Designing a minibinder against a DUF3253 domain-containing protein

The target was a DUF3253 domain-containing protein from Hyphomicrobiales.

Target sequence: MTSAAEIEAQMRQRLLGLDEGRSIDPTELARALAGPDEKVWRRLMGPIRGTAIRLALAGDATILRKGKQADPNDFKGVYRIGRPSEAVE

Starting binder sequence: SKEEYKEFLRKLIDIAYDNEEIEQSFVERLGKEYGEKEFAEKIAERLEIKYQLLISALEKEIEQ

Predicted starting complex, target first:
């Protein structure tokens, strides 16, 4: 069974390698962790969402909907996981 | 043209996001109305996955 720590480690690794303007598809992360069987990987979608929210609240990621940053405390539905926001100069 | 095709795909993505939002709102409202919040949350999760897969496929098509 995939652990929350394993999910976070993989999410952080993918964020570090992510090109600017790109984002992570939560279903692709789930498949990478649990394999190609949807009945197996879909069980990770809840834990992945929880991990994404925690990282976003810590400033280590962003929640993206329709290509725009969404409120990690108040969003619903389809999302992607983006790089942390950079400071405005 | 390629640009017209990509615009068509972007419109499909917009429609998919809009429809998912409508269905999620409907499921949530009915769950509250009938006292079935826990089951409605399970349905909402399945809807999210359905639309996530659809939107991701459309985005990959744009990148070609």
């Amino acid at each position: 069974m995939t652990s929350a720590a394993e999910i976070e480690a993989q999410m952080r690794q993918r964020l570090l390698g992510l090109d600017e303007g790109r984002s992570i598809d939560p279903t692709e992360l789930a498949r990478a962790l649990a394999g190609p069987d949807e009945k197996v990987w879909r069980r990770l979608m809840g834990p992945i969402r929880g991990t994404a929210i925690r990282l976003a609240l810590a400033g280590d990621a962003t929640i993206l909907r329709k290509g725009k940053q969404a409120d990690p405390n108040d969003f619903k539905g389809v999302y992607r996981i983006g790089r942390p926001s950079e400071a405005v100069e | 043209s390629k640009e017209e095709y990509k615009e068509f795909l972007r419109k499909l993505i917009d429609i998919a996001y809009d429809n998912e939002e409508i269905e999620q709102s409907f499921v949530e409202r009915l769950g509250k109305e009938y006292g079935e919040k826990e089951f409605a949350e399970k349905i909402a999760e399945r809807l999210e996955i359905k639309y996530q897969l659809l939107i991701s496929a459309l985005e990959k098509e744009i990148e070609q």

All structures and binding outcomes here were predicted by computer, not measured.

The first candidate changed glutamate 48 to glutamine and isoleucine 49 to phenylalanine, both in the binder's second helix. Introducing the pair kept predicted affinity about level with the start. Gln48 still lay against target Gly77 but gave up the glutamate's salt bridge to target Arg49 and its contact with Val78. The larger Phe49 kept the isoleucine's contacts with target Trp41, Arg42 and Met45 and also reached Glu38, while binder Gln52 lost a hydrogen bond to target Asp25. Gains and losses may have cancelled, and the start remained the best design so far.

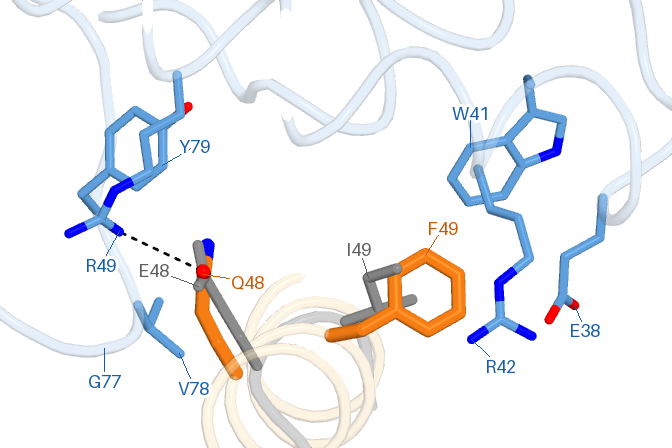
Isoleucine 49 to phenylalanine and glutamate 48 to glutamine, with old side chains in gray, new ones in orange, and target residues including Trp41, Arg49 and Val78 in blue. These views use one predicted model apiece and draw its polar contacts as dashes; the discussion ignores those that don't recur across predictions.

The second candidate changed glutamate 21 to arginine in the first helix and glutamate 63 to asparagine in the second. Benchmarked against the starting design, it ranked about equally for predicted binding. Glu21 had only grazed target Lys66, and Arg21 found no lasting partner. Asn63 lost the glutamate's salt bridge to target Arg22, which suggested that this bridge mattered little. Neither replacement was kept.

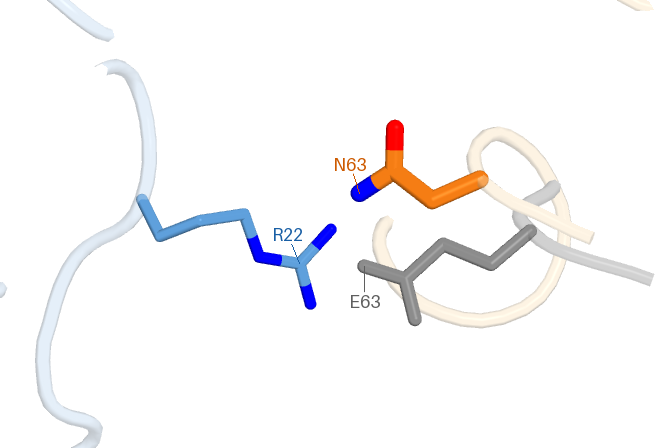
Glutamate 63 to asparagine, beside target Arg22.

After glutamate 20 was changed to lysine in the first helix, the binder showed a large loss in predicted affinity. Glu20 had formed a salt bridge with target Arg65, rested on Gly77 and Val78, and hydrogen bonded to the Val78 backbone. A positive side chain would plausibly be repelled by that arginine, but the candidate could not be placed reliably on the target, so the explanation remained uncertain. Glu20 stayed.

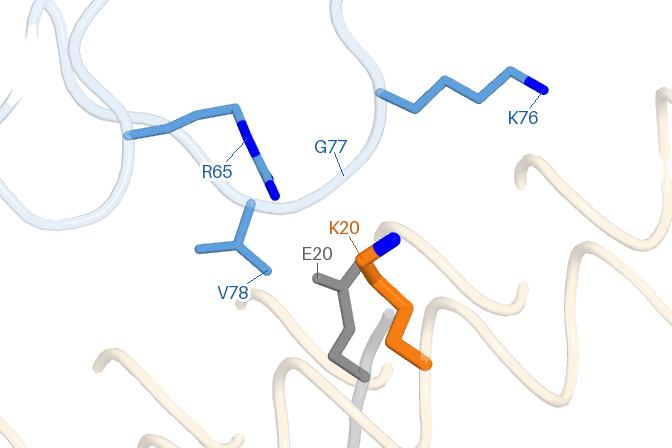
Glutamate 20 to lysine, with target Arg65, Lys76, Gly77 and Val78.

With lysine 60 changed to histidine, late in the second helix, predicted binding stayed about where it was. Lys60 had paired with target Glu28 while sitting near the like charge of target Arg31. His60 made a hydrogen bond to the same glutamate, perhaps giving up attraction and repulsion together. Elsewhere, binder Tyr17 gained contact with target Arg65, and binder Glu59 lost its salt bridge to target Arg80. The replacement was not adopted.

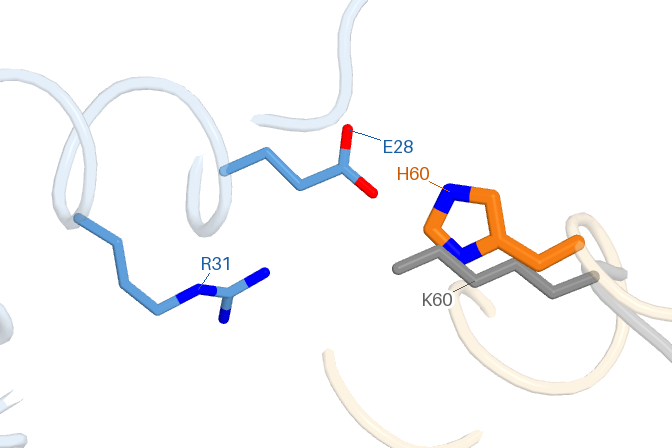
Lysine 60 to histidine, near target Glu28 and Arg31.

Introducing glutamate 28 to glutamine in the binder's first helix and isoleucine 55 to methionine in its second left predicted affinity about the same. The neutral Gln28 lost a salt bridge to target Lys76, while Met55 covered target Val78 as isoleucine had. Binder Tyr17 gained contacts, and binder Glu48, Gln52 and Glu59 lost some. With no net benefit, the starting design stood.

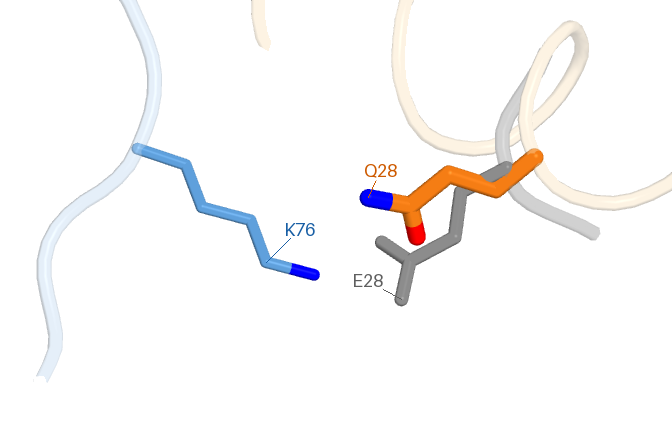
Binder glutamate 28 to glutamine, beside target Lys76.

The next candidate changed glutamine 24 to arginine in the first helix. Compared with the start, it ranked higher for predicted binding. Gln24 had only brushed target Gly77, whereas the longer arginine lay against target Lys76. Binder Tyr17 also gained contact with target Arg65 and a hydrogen bond to the Lys66 backbone. The added packing may have outweighed the nearby positive charge of target Arg65 and the loss of some contacts at binder Glu20, Gln52 and Glu59. Arg24 was carried forward.

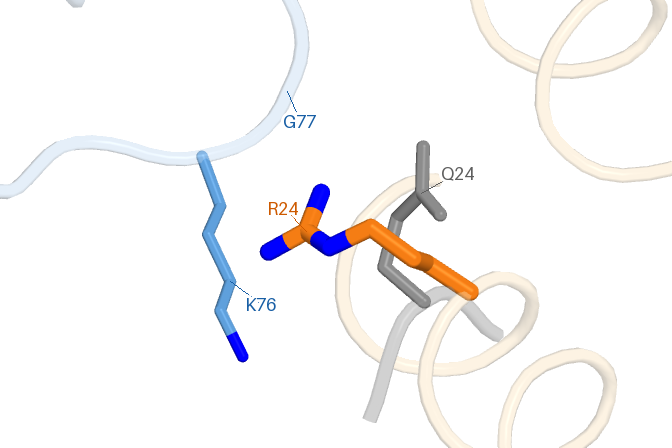
Glutamine 24 to arginine, with target Lys76 and Gly77.

After isoleucine 49 was changed to tryptophan and serine 56 to arginine, both in the second helix, predicted affinity fell far below that of the best design so far. Trp49 touched target Arg42 and Met45 but no longer Trp41. Arg56 replaced the serine's hydrogen bond to target Asp25 with salt bridges to target Asp25 and Glu28. On the other helix, binder Tyr17 lost its backbone hydrogen bond and binder Glu20 its packing against target Val78. Two bulky side chains may have shifted the binder's seating, though neither could be blamed alone. Both were dropped.

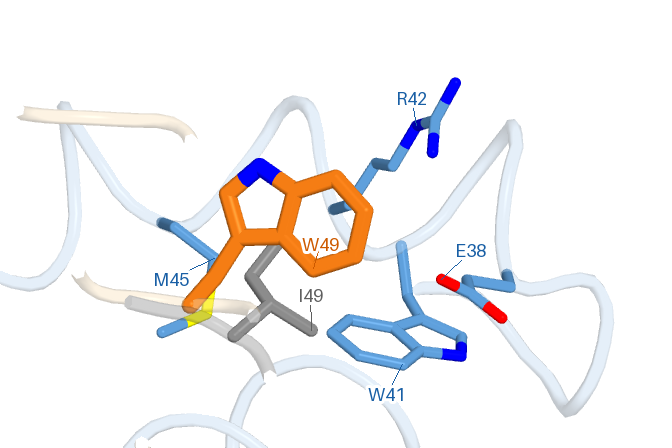
Isoleucine 49 to tryptophan, among target Glu38, Trp41, Arg42 and Met45.

With glutamate 48 changed to tyrosine and glutamine 52 to isoleucine, a turn apart in the second helix, predicted binding went down. Tyr48 lost the salt bridge to target Arg49 but touched both Gly77 and Val78. Gln52 had lain against target Pro26, Thr27 and Val78 and hydrogen bonded to the backbone of Tyr79. Ile52 kept only the Thr27 and Val78 contacts, and its hydrocarbon side chain could not make that bond. This was a plausible cause, although the tyrosine could have contributed. The pair was set aside.

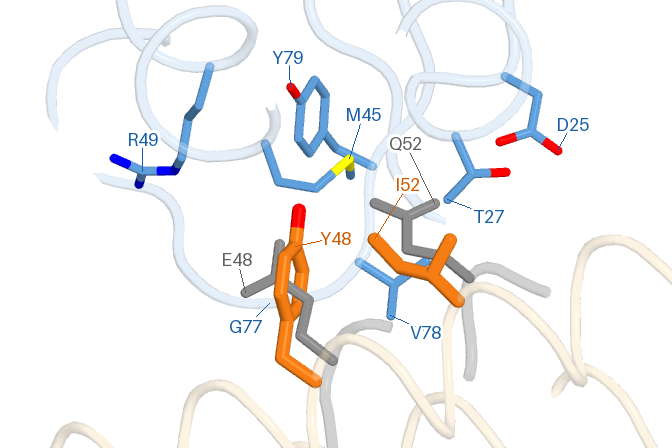
Glutamine 52 to isoleucine and glutamate 48 to tyrosine, with target residues including Thr27, Arg49, Val78 and Tyr79.

Introducing tyrosine 17 to aspartate into the first helix lowered predicted affinity. The tyrosine had spread across target Arg65, Lys66 and Val78 and hydrogen bonded to the Lys66 backbone. Asp17 formed salt bridges with both basic residues but packed only against the lysine. Exposed charge pairs compete with water, and here they apparently could not replace the broad surface of an aromatic ring. Tyr17 was retained.

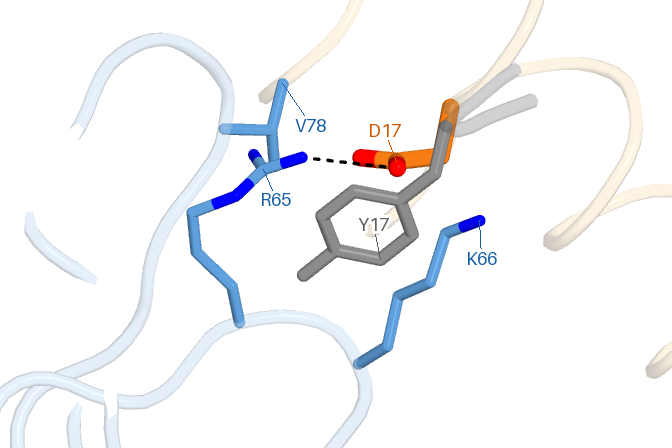
Tyrosine 17 to aspartate, with target Arg65, Lys66 and Val78.

Another candidate changed glutamate 48 to threonine. Benchmarked against the best design so far, it ranked higher for predicted binding. In that design Glu48 had bridged to target Arg49 and touched Gly77. Thr48 gave up the bridge and fitted against both Gly77 and Val78 of the target, while binder Glu59 regained its bridge to target Arg80. A compact side chain may have suited this loop, since the bulky tyrosine had reached the same residues in a candidate that fared worse, albeit with a second replacement. Thr48 was carried forward.

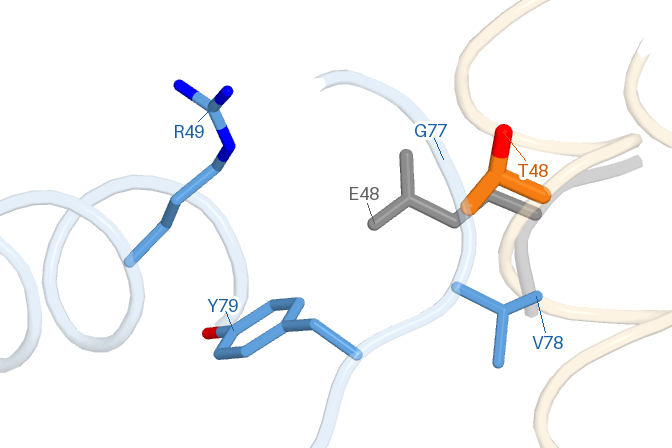
Glutamate 48 to threonine, with target Arg49, Gly77, Val78 and Tyr79.

After leucine 53 was changed to isoleucine in the second helix, the binder showed roughly equal predicted affinity. Leu53 had touched target Thr27 and Trp41, and the differently branched Ile53 kept only Trp41. Hydrophobic contact with the tryptophan may have been enough. Leu53 stayed.

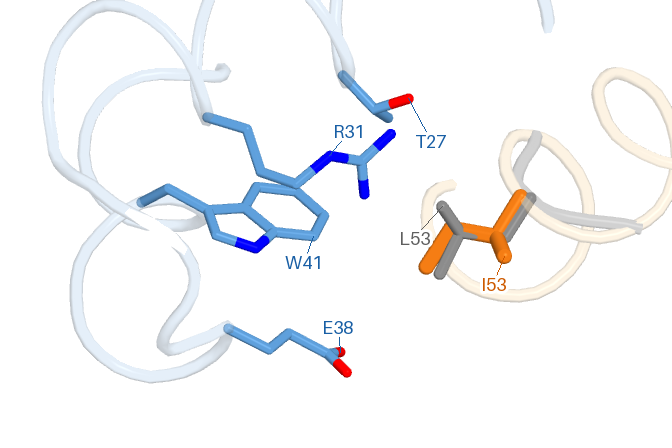
Leucine 53 to isoleucine, near target Thr27, Arg31, Glu38 and Trp41.

With glutamate 45 changed to aspartate and glutamate 59 to tyrosine, both in the second helix, predicted binding went up. Glu45 had hardly reached target Arg42, and the shorter Asp45 made no persistent contact. Tyr59 exchanged a salt bridge with target Arg80 for packing against it, an arrangement that suits an aromatic ring and arginine's flat charged group. Binder Ile49 and Glu63 also gained packing against target Arg42 and Arg22, respectively. The two replacements were not tested separately, and both were carried forward.

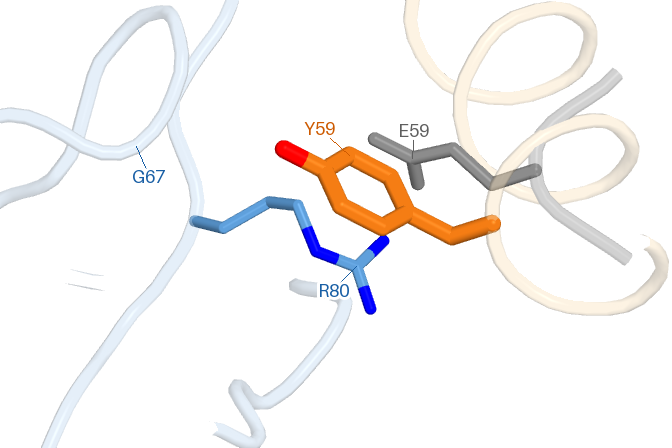
Glutamate 59 to tyrosine, with target Gly67 and Arg80.

Introducing isoleucine 49 to valine and lysine 60 to leucine kept predicted affinity about the same. The smaller Val49 held on to target Trp41 but lost Arg42 and Met45. Leu60 had no stable partner, shedding both the lysine's attraction to target Glu28 and its closeness to Arg31. As with histidine, this suggested that the charge at binder position 60 brought little net benefit. Neither replacement was kept.

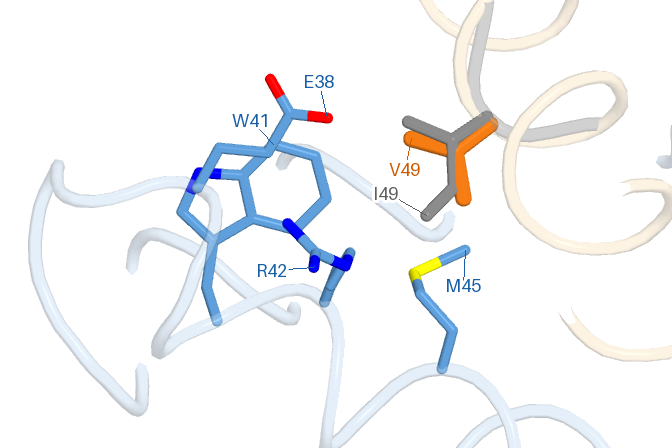
Isoleucine 49 to valine, among target Glu38, Trp41, Arg42 and Met45.

Set against the best design so far, a candidate changing serine 56 to glycine ranked about equally for predicted binding. Losing the hydroxyl removed the hydrogen bond to target Asp25 and left only glancing contact with that residue and target Arg80. The bond therefore seemed dispensable, but its removal gained nothing and Ser56 remained.

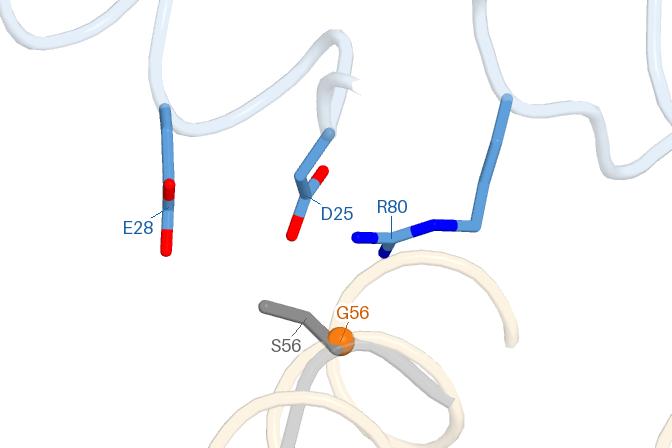
Serine 56 to glycine, near target Asp25, Glu28 and Arg80.

After lysine 37 was changed to glutamate and lysine 50 to arginine, both in the second helix, the binder showed a gain in predicted affinity. Neither lysine had made lasting contact with the target, and nor did Glu37. Arg50, with its longer reach and broader charged group, formed a salt bridge with target Glu38. Binder Ser56 gained packing against target Asp25, while binder Ile49 lost target Met45. The new bridge was a plausible explanation, although an indirect effect of Glu37 could not be excluded. Both replacements were carried forward.

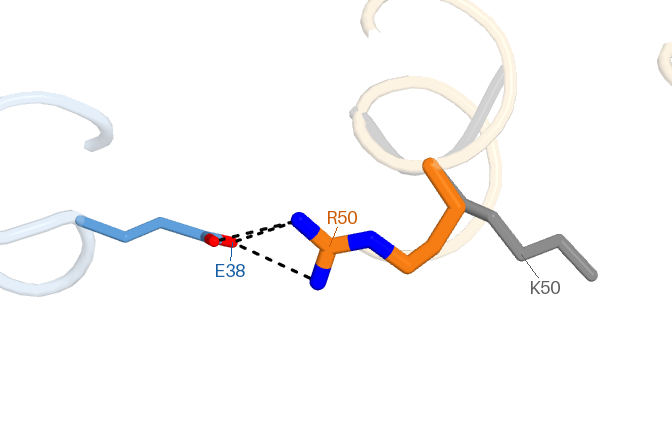
Lysine 50 to arginine, beside target Glu38.

With glutamate 20 changed to leucine and arginine 50 to valine, predicted binding went down sharply. Leu20 lay against target Val78, by then the only steady contact of Glu20, while the short, uncharged Val50 lost the bridge to target Glu38. New links from binder Glu21 to target Arg65 and from binder Gln52 to target Asp25 did not compensate. The lost bridge and the removal of an acid near a basic loop may both have mattered, but the contacts did not fully explain so large a fall. Both replacements were rejected.

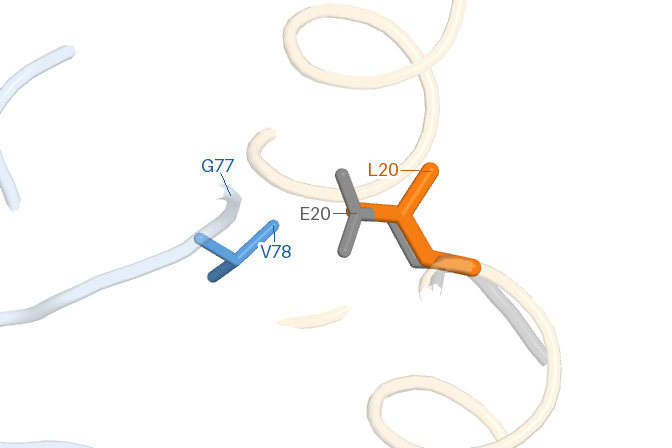
Glutamate 20 to leucine, with target Gly77 and Val78.

The best design overall combined glutamine 24 to arginine, lysine 37 to glutamate, glutamate 45 to aspartate, glutamate 48 to threonine, lysine 50 to arginine and glutamate 59 to tyrosine. It ranked far above the start for predicted binding, and its interface was modelled with confidence.

Final binder sequence: SKEEYKEFLRKLIDIAYDNEEIERSFVERLGKEYGEEEFAEKIADRLTIRYQLLISALYKEIEQ

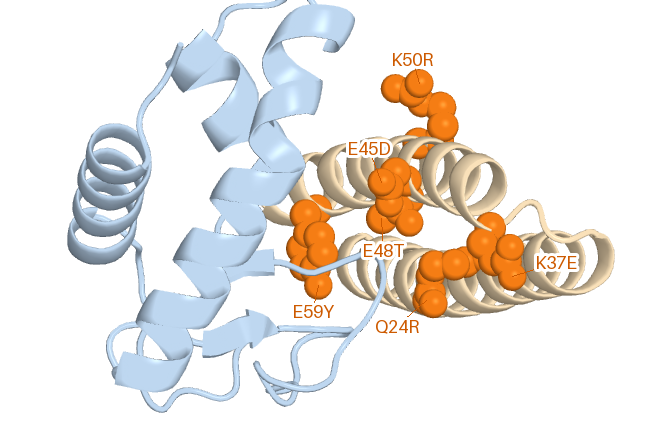
The whole final complex, with the target in pale blue, the binder in pale orange, and side chains that differ from the start as orange spheres.

The predictions favored a binder whose two helices both covered the target loop around Val78. On the first helix, they favored an aromatic Tyr17 across target Arg65, Lys66 and Val78, an acidic Glu20 beside that valine, and a long Arg24 against target Lys76. On the second, they favored a compact Thr48 on target Gly77 and Val78. Paired replacements gave less direct support to a polar Gln52 bonded to the target Tyr79 backbone, an aromatic Tyr59 on target Arg80, and a basic Arg50 reaching target Glu38. Binder positions 49 and 53 accepted hydrophobic side chains that stayed in touch with target Trp41, position 56 accepted small ones, and position 60 was tolerant.

The predictions disfavored lysine at binder position 20 and aspartate at 17, as well as Trp49 with Arg56, Tyr48 with Ile52, and Leu20 with Val50. Extra salt bridges were an unreliable guide on this charged target, and candidates that gained them while losing packing on target Val78 were predicted to bind less well.